Designing a minibinder against a molybdate ABC transporter substrate-binding protein

Target, the substrate-binding protein or a domain of it: MLKFLYVLVFIFLFTSSGWAKDVITVYCGAGMRKPMDKIGRAFEKKYGVSVRYNYAGSNTLLSQMELTRKGDCYMPGATMYIEKAKEKGFVDYEKPVAYHIPVIVVPEGNPANIKSLKDLIKPGVRVILGDPKACAIGKLGNKILKKNKIYKGVQKNVIAIAATVNELVVYMCMGQADASIIWKASLLGTEDKTDIIEIPKEENIIKVIPIGRLTFSKHKKIAKRFVDFVASSEGKNIFKECGFTAYPDPKYKK

Starting minibinder, 87 residues: SREELLRRLKRDLAFLEKLYALEAKEKKKKKKRKKKLSSSSKKKKKKKKKKISKKIEAMEDFLNAIEEVIVRFKMKIAELEMEIARS

Everything said here about structure and binding came from computational prediction, with nothing measured.

The site centred on a target helix carrying N166, E167, V170, Y171, C173 and M174, flanked by the charged residues K34, K38, K193 and E241. The binder's first helix set D12, F15 and L16 against target M174, while D12 also hydrogen-bonded to target Y171 and E23 paired with target K193. Its second helix laid F62, A65, I66, V69 and F73 along the target helix. On that same binder helix, K54, E57, D61 and R72 formed salt bridges to target E241, K38, K34 and E167, respectively, and E68 hydrogen-bonded to target N166.

All changes were to the binder, and each mutant was built on, and compared with, the best design so far.

1. K54I+E68A+R72E was predicted to destabilize the complex. Binder I54 still touched target E241 but could not form lysine's salt bridge, and A68 lost the hydrogen bond to target N166. R72E replaced an attraction to target E167 with a like charge, and the bond from binder D12 to target Y171 also disappeared. Charge repulsion was a plausible contributor, though its share could not be separated from the other losses.

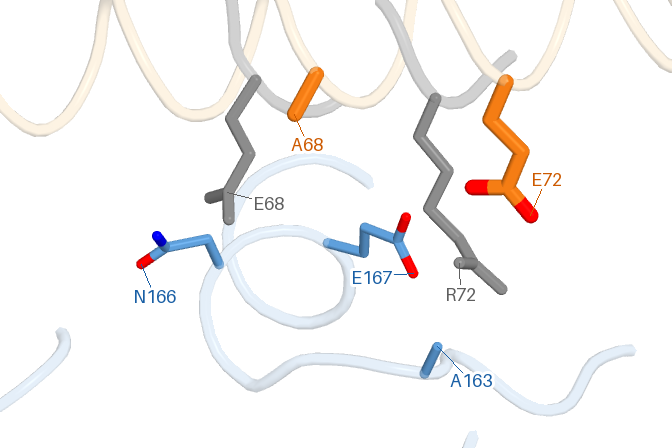
R72E and E68A near target A163, N166 and E167, with old side chains in gray, new ones in orange and target residues in blue. Only one of the repeated predictions is pictured each time, with dashes for its possible hydrogen bonds; the text counts only contacts that most of the models share.

2. R8K+D12S+K54A was predicted to be damaging. Binder R8 had only grazed target Y171, but D12 had bonded to it and rested against target M174, and K54 had paired with target E241. None of the replacements kept a steady contact, serine and alanine presumably being too short. Binder F62 also traded target T190 for V170. The starting design remained the best.

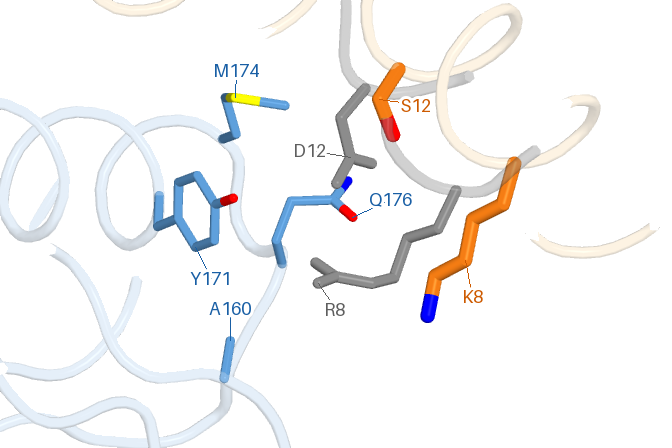
D12S and R8K with target A160, Y171, M174 and Q176.

3. For E23R+V69I, the prediction was severe destabilization. No reliable binding arrangement emerged, so only the old contacts offered clues. Binder E23 had paired with target K193, which arginine would tend to repel. Binder V69 had fitted against target E167 and V170, where isoleucine's extra carbon might have been crowded. Either change could have been responsible.

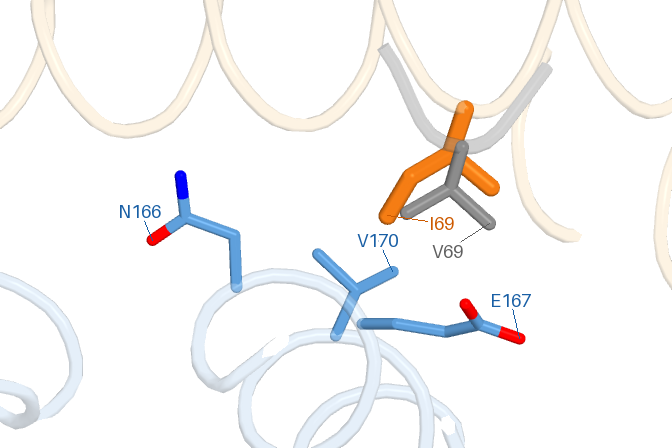
V69I beside target N166, E167 and V170.

4. L16M+D61E+F62Y was predicted to be tolerated, with no clear gain or loss. Binder M16 reached beyond target M174 to V170 and Y171, E61 preserved the salt bridge to target K34, and Y62 lay against target C173, T190 and K193 as phenylalanine had. Each change conserved the essential chemistry, whether nonpolar, acidic or aromatic, which probably explained the neutral result. The mutant was not kept.

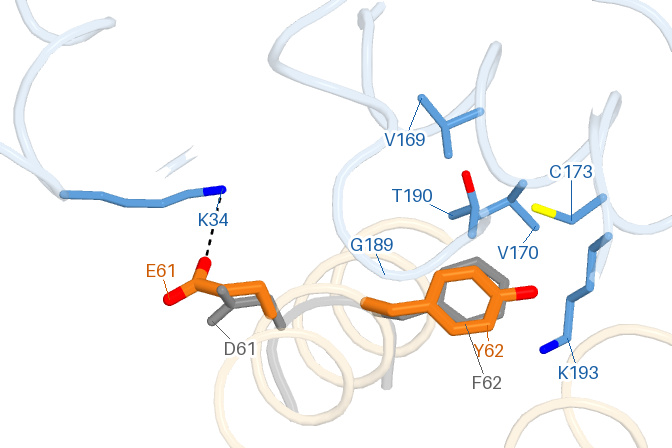
F62Y and D61E among target K34, V170, C173, T190 and K193.

5. E57L+D61M+F62M was predicted to destabilize the complex greatly. The binder's salt bridges from E57 to target K38 and from D61 to target K34 were gone: L57 scarcely reached K38, and M61 offered only nonpolar contact with K34 and target L188. Binder M62 held target C173 but let go of T190 and K193. Binder K54 also lost target E241, and D12 lost target M174. Greasy side chains seemed poor substitutes for acids facing lysines, although the loss of the ring could have mattered as much.

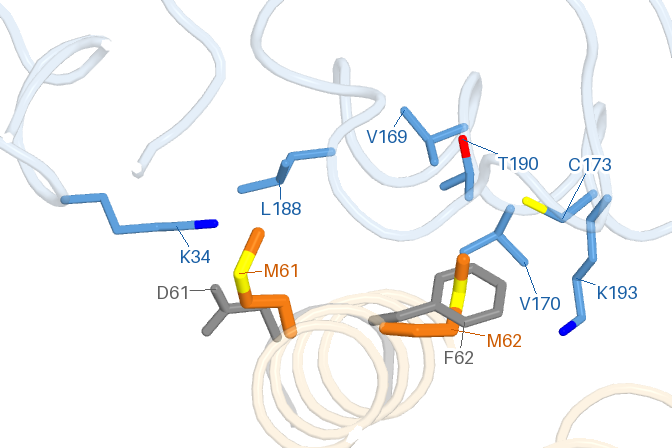
F62M and D61M with target K34, C173, L188, T190 and K193.

6. F15M was predicted to stabilize the complex. Phenylalanine had rested on target M174, and methionine kept that contact while extending to target Q176. A flexible chain probably followed this edge of the site better than a rigid ring. With no other change involved, the gain belonged to M15, and this mutant became the best design so far.

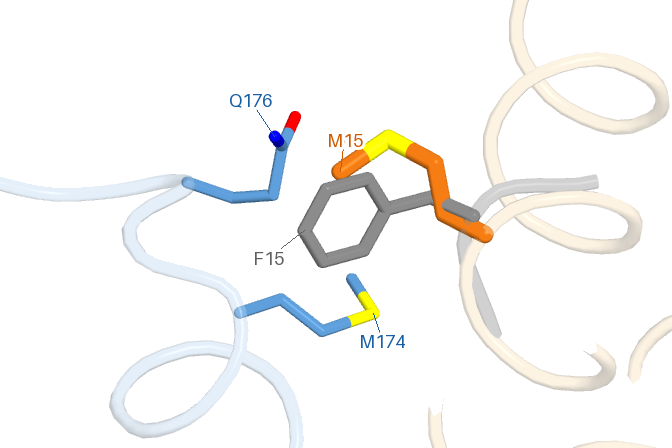
F15M next to target M174 and Q176.

7. E68T+V69R was predicted to be highly damaging, and the binder could not be placed with confidence. Binder E68 had bonded to and lain against target N166, a reach that threonine would struggle to match. Binder V69 had sat against target E167 and V170. Arginine might seem a good partner for E167, but its bulk may not have fitted between the helices. As with V69I, a second change left the cause uncertain.

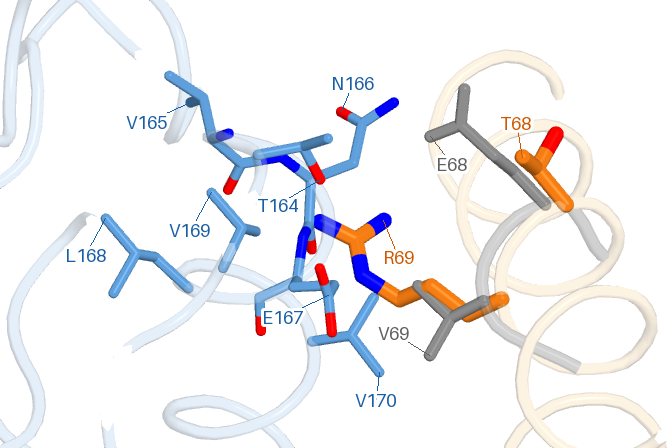
V69R and E68T, laid onto the earlier design's pose, against target N166, E167 and V170.

8. Destabilization was predicted for L16A+A65G+E68N. Every change shortened a side chain, and the contacts faded accordingly. Binder A16 only brushed target M174, while G65 and N68 hardly met target N166, and the hydrogen bond from position 68 was lost. Glycine also tends to weaken a helix, which may have added to the cost.

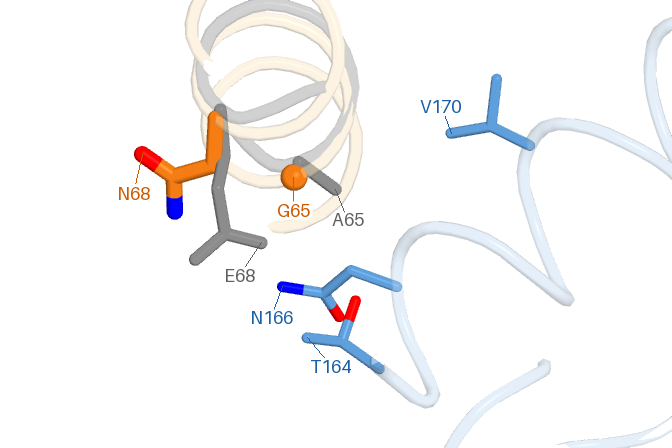
A65G and E68N near target T164, N166 and V170.

9. K55R was predicted to leave the stability of the complex about the same. Lysine had made only glancing contact with target G189 and E191, whereas arginine hydrogen-bonded to the G189 backbone and formed salt bridges with target E191 and D192. Binder L16 also picked up target V170. The contacts did not explain the lack of benefit, though exposed ion pairs often gain little over interactions with water. K55 was retained.

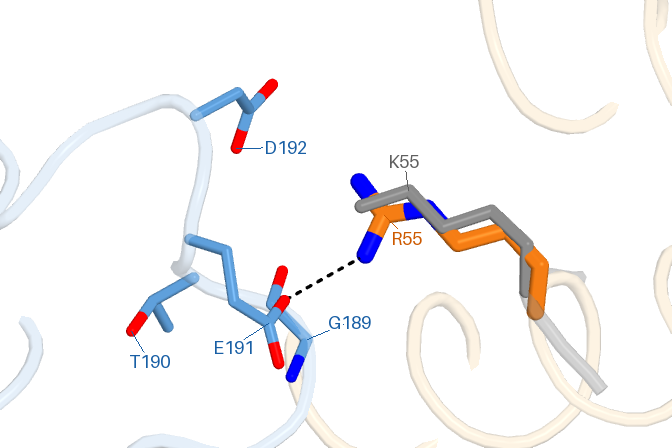
K55R alongside target G189, T190, E191 and D192.

10. F62D alone was predicted to destabilize the complex severely, leaving no trustworthy model of the bound state. The binder's ring had covered target C173, T190 and K193. Aspartate removed that broad nonpolar surface and introduced a charge that would be costly to bury, for which nearby K193 apparently could not compensate. Together with the tyrosine and methionine mutants, this suggested a preference for an aromatic side chain.

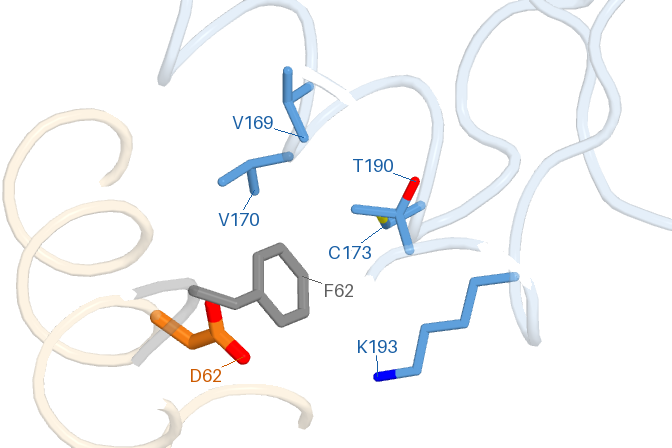
F62D facing target V169, V170, C173, T190 and K193.

11. A58N+V69T was predicted to be advantageous. Binder A58 had barely reached target L188 and G189, while asparagine settled against L188 and hydrogen-bonded to target K34. Binder T69, similar in size to valine, kept target V170 but gave up E167, and binder K54 added packing against target E241. Filling space at 58 without adding bulk at 69 was a reasonable explanation, but neither change was tested alone. Both were carried forward.

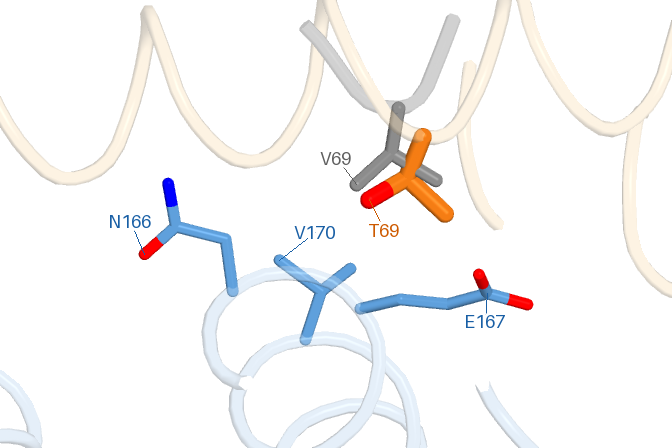
V69T beside target N166, E167 and V170.

12. L19V+E57V+A65V was predicted to be very damaging. Binder residue 19 switched from target K193 to M174, and V57 lost the salt bridge to target K38. V65 still touched target N166, but its branched side chain is less suited to a helix than alanine. The interface also shifted: binder N58 moved from target L188 to G189, F62 left target T190, and K54 lost its packing on target E241. New contacts from binder D12 to target Y171 and L16 to target V170 evidently did not make up the difference.

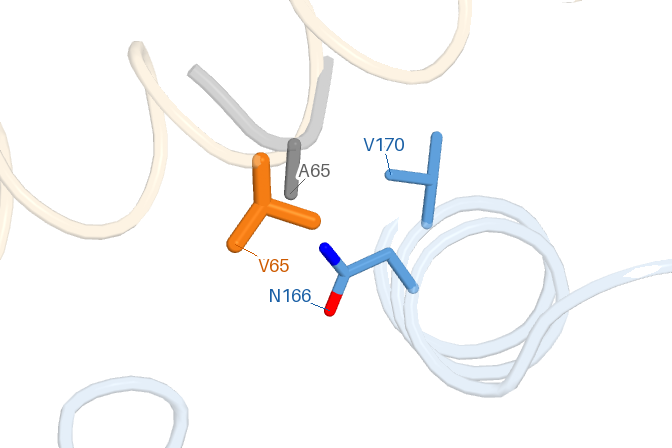
A65V against target N166 and V170.

13. On its own, L19A was predicted to destabilize the complex. Like valine, alanine touched target M174 in place of K193, and the same shifts appeared at binder K54, N58 and F62. Leucine's length may therefore have helped hold the binder in position. The milder penalty than in the previous mutant hinted that E57V or A65V had done additional harm there.

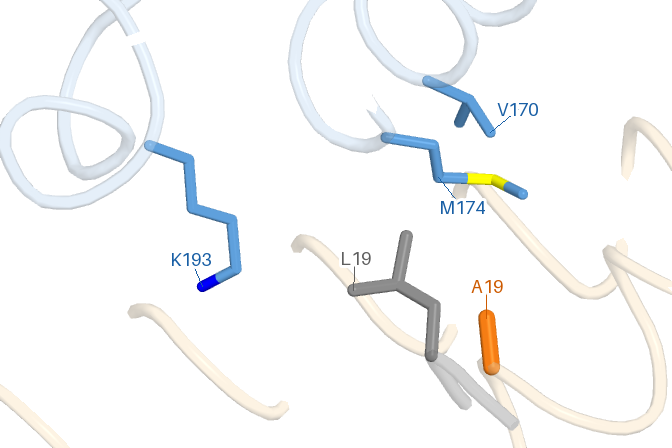
L19A with target V170, M174 and K193.

14. R33L+R72L+K76R was predicted to stabilize the complex. Binder position 33 made no lasting target contact before or after. By this stage binder R72 only skimmed target A163, T164 and E167, while K76 supplied the salt bridge to E167. L72 packed against that glutamate and R76 kept the bridge, suggesting that position 72 did not need a positive charge. On the first helix, binder M15 gained target Y171, and L19 and L22 gained target M174, which L16 released. Binder E23 lost its bridge to target K193, and K54 its packing on target E241. No single change could be credited, and the whole set entered the best design so far.

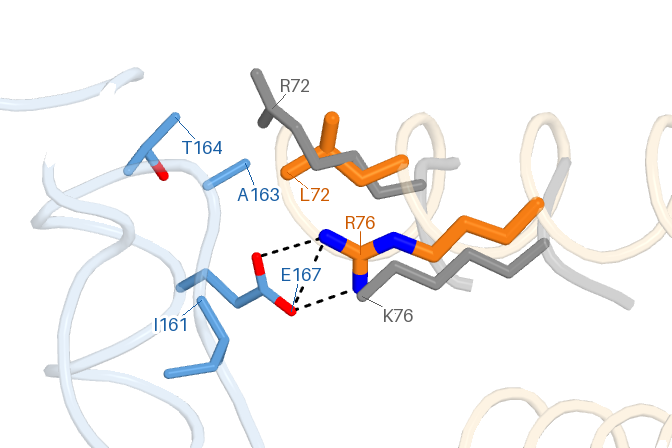
R72L and K76R near target I161, A163, T164 and E167.

15. I66V was predicted to be tolerated, making little difference either way. Valine touched target V170 just as isoleucine had, so the extra carbon appeared dispensable. I66 stayed.

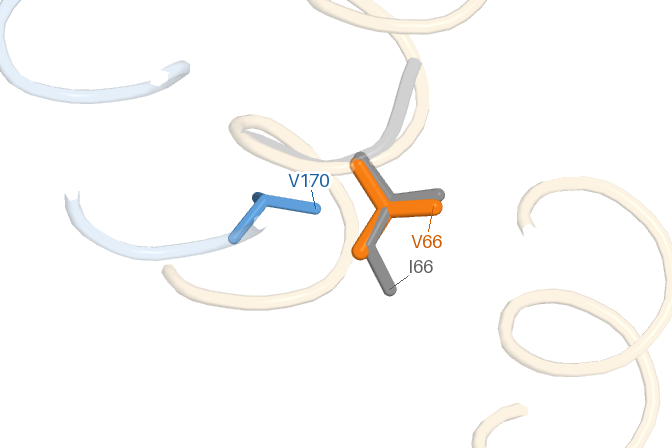
I66V against target V170.

The best design overall was mutant 14, carrying F15M+R33L+A58N+V69T+R72L+K76R. It was predicted to form a far more stable complex than the starting design, with a confidently modelled interface.

Final minibinder: SREELLRRLKRDLAMLEKLYALEAKEKKKKKKLKKKLSSSSKKKKKKKKKKISKKIENMEDFLNAIEETIVLFKMRIAELEMEIARS

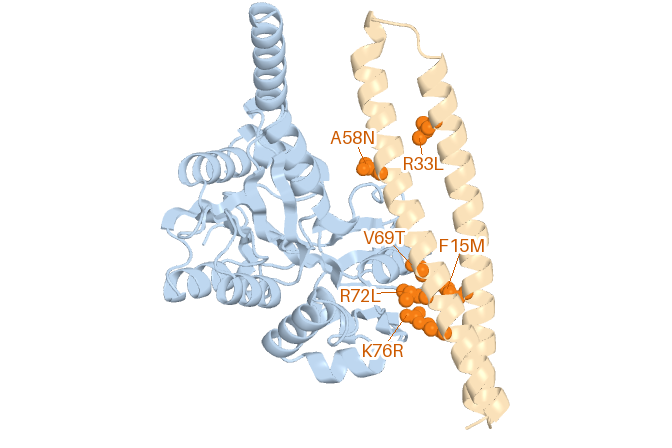
The final complex, with the target in pale blue, the binder in pale orange and side chains that differ from the start as orange spheres.

Taken together, the predictions favored nonpolar cover over the target helix. Binder position 62 called for an aromatic ring against target V170, C173 and K193, with isoleucine or valine at 66 on V170. Around target M174, methionine at 15 and leucine at 19 were preferred, joined in the final model by binder K18 and L22. Alanine at 65 and a compact residue at 69 appeared to suit the close approach of the helices, although those positions were only changed in combination with others.

At the edges, the predictions favored acids at binder 57 and 61 facing target K38 and K34, and glutamate at 68 for target N166. The best design also set N58 against target L188 and G189, L72 and R76 against target E167, and K54 at the backbone of target E241, while binder E26 had taken over the bridge to target K193. The clearest things to avoid were aspartate at 62 and shortening L19. Combined changes also argued against extra bulk at 69, stripping the acids at 57, 61 or 68, and introducing like charges opposite target E167 or K193.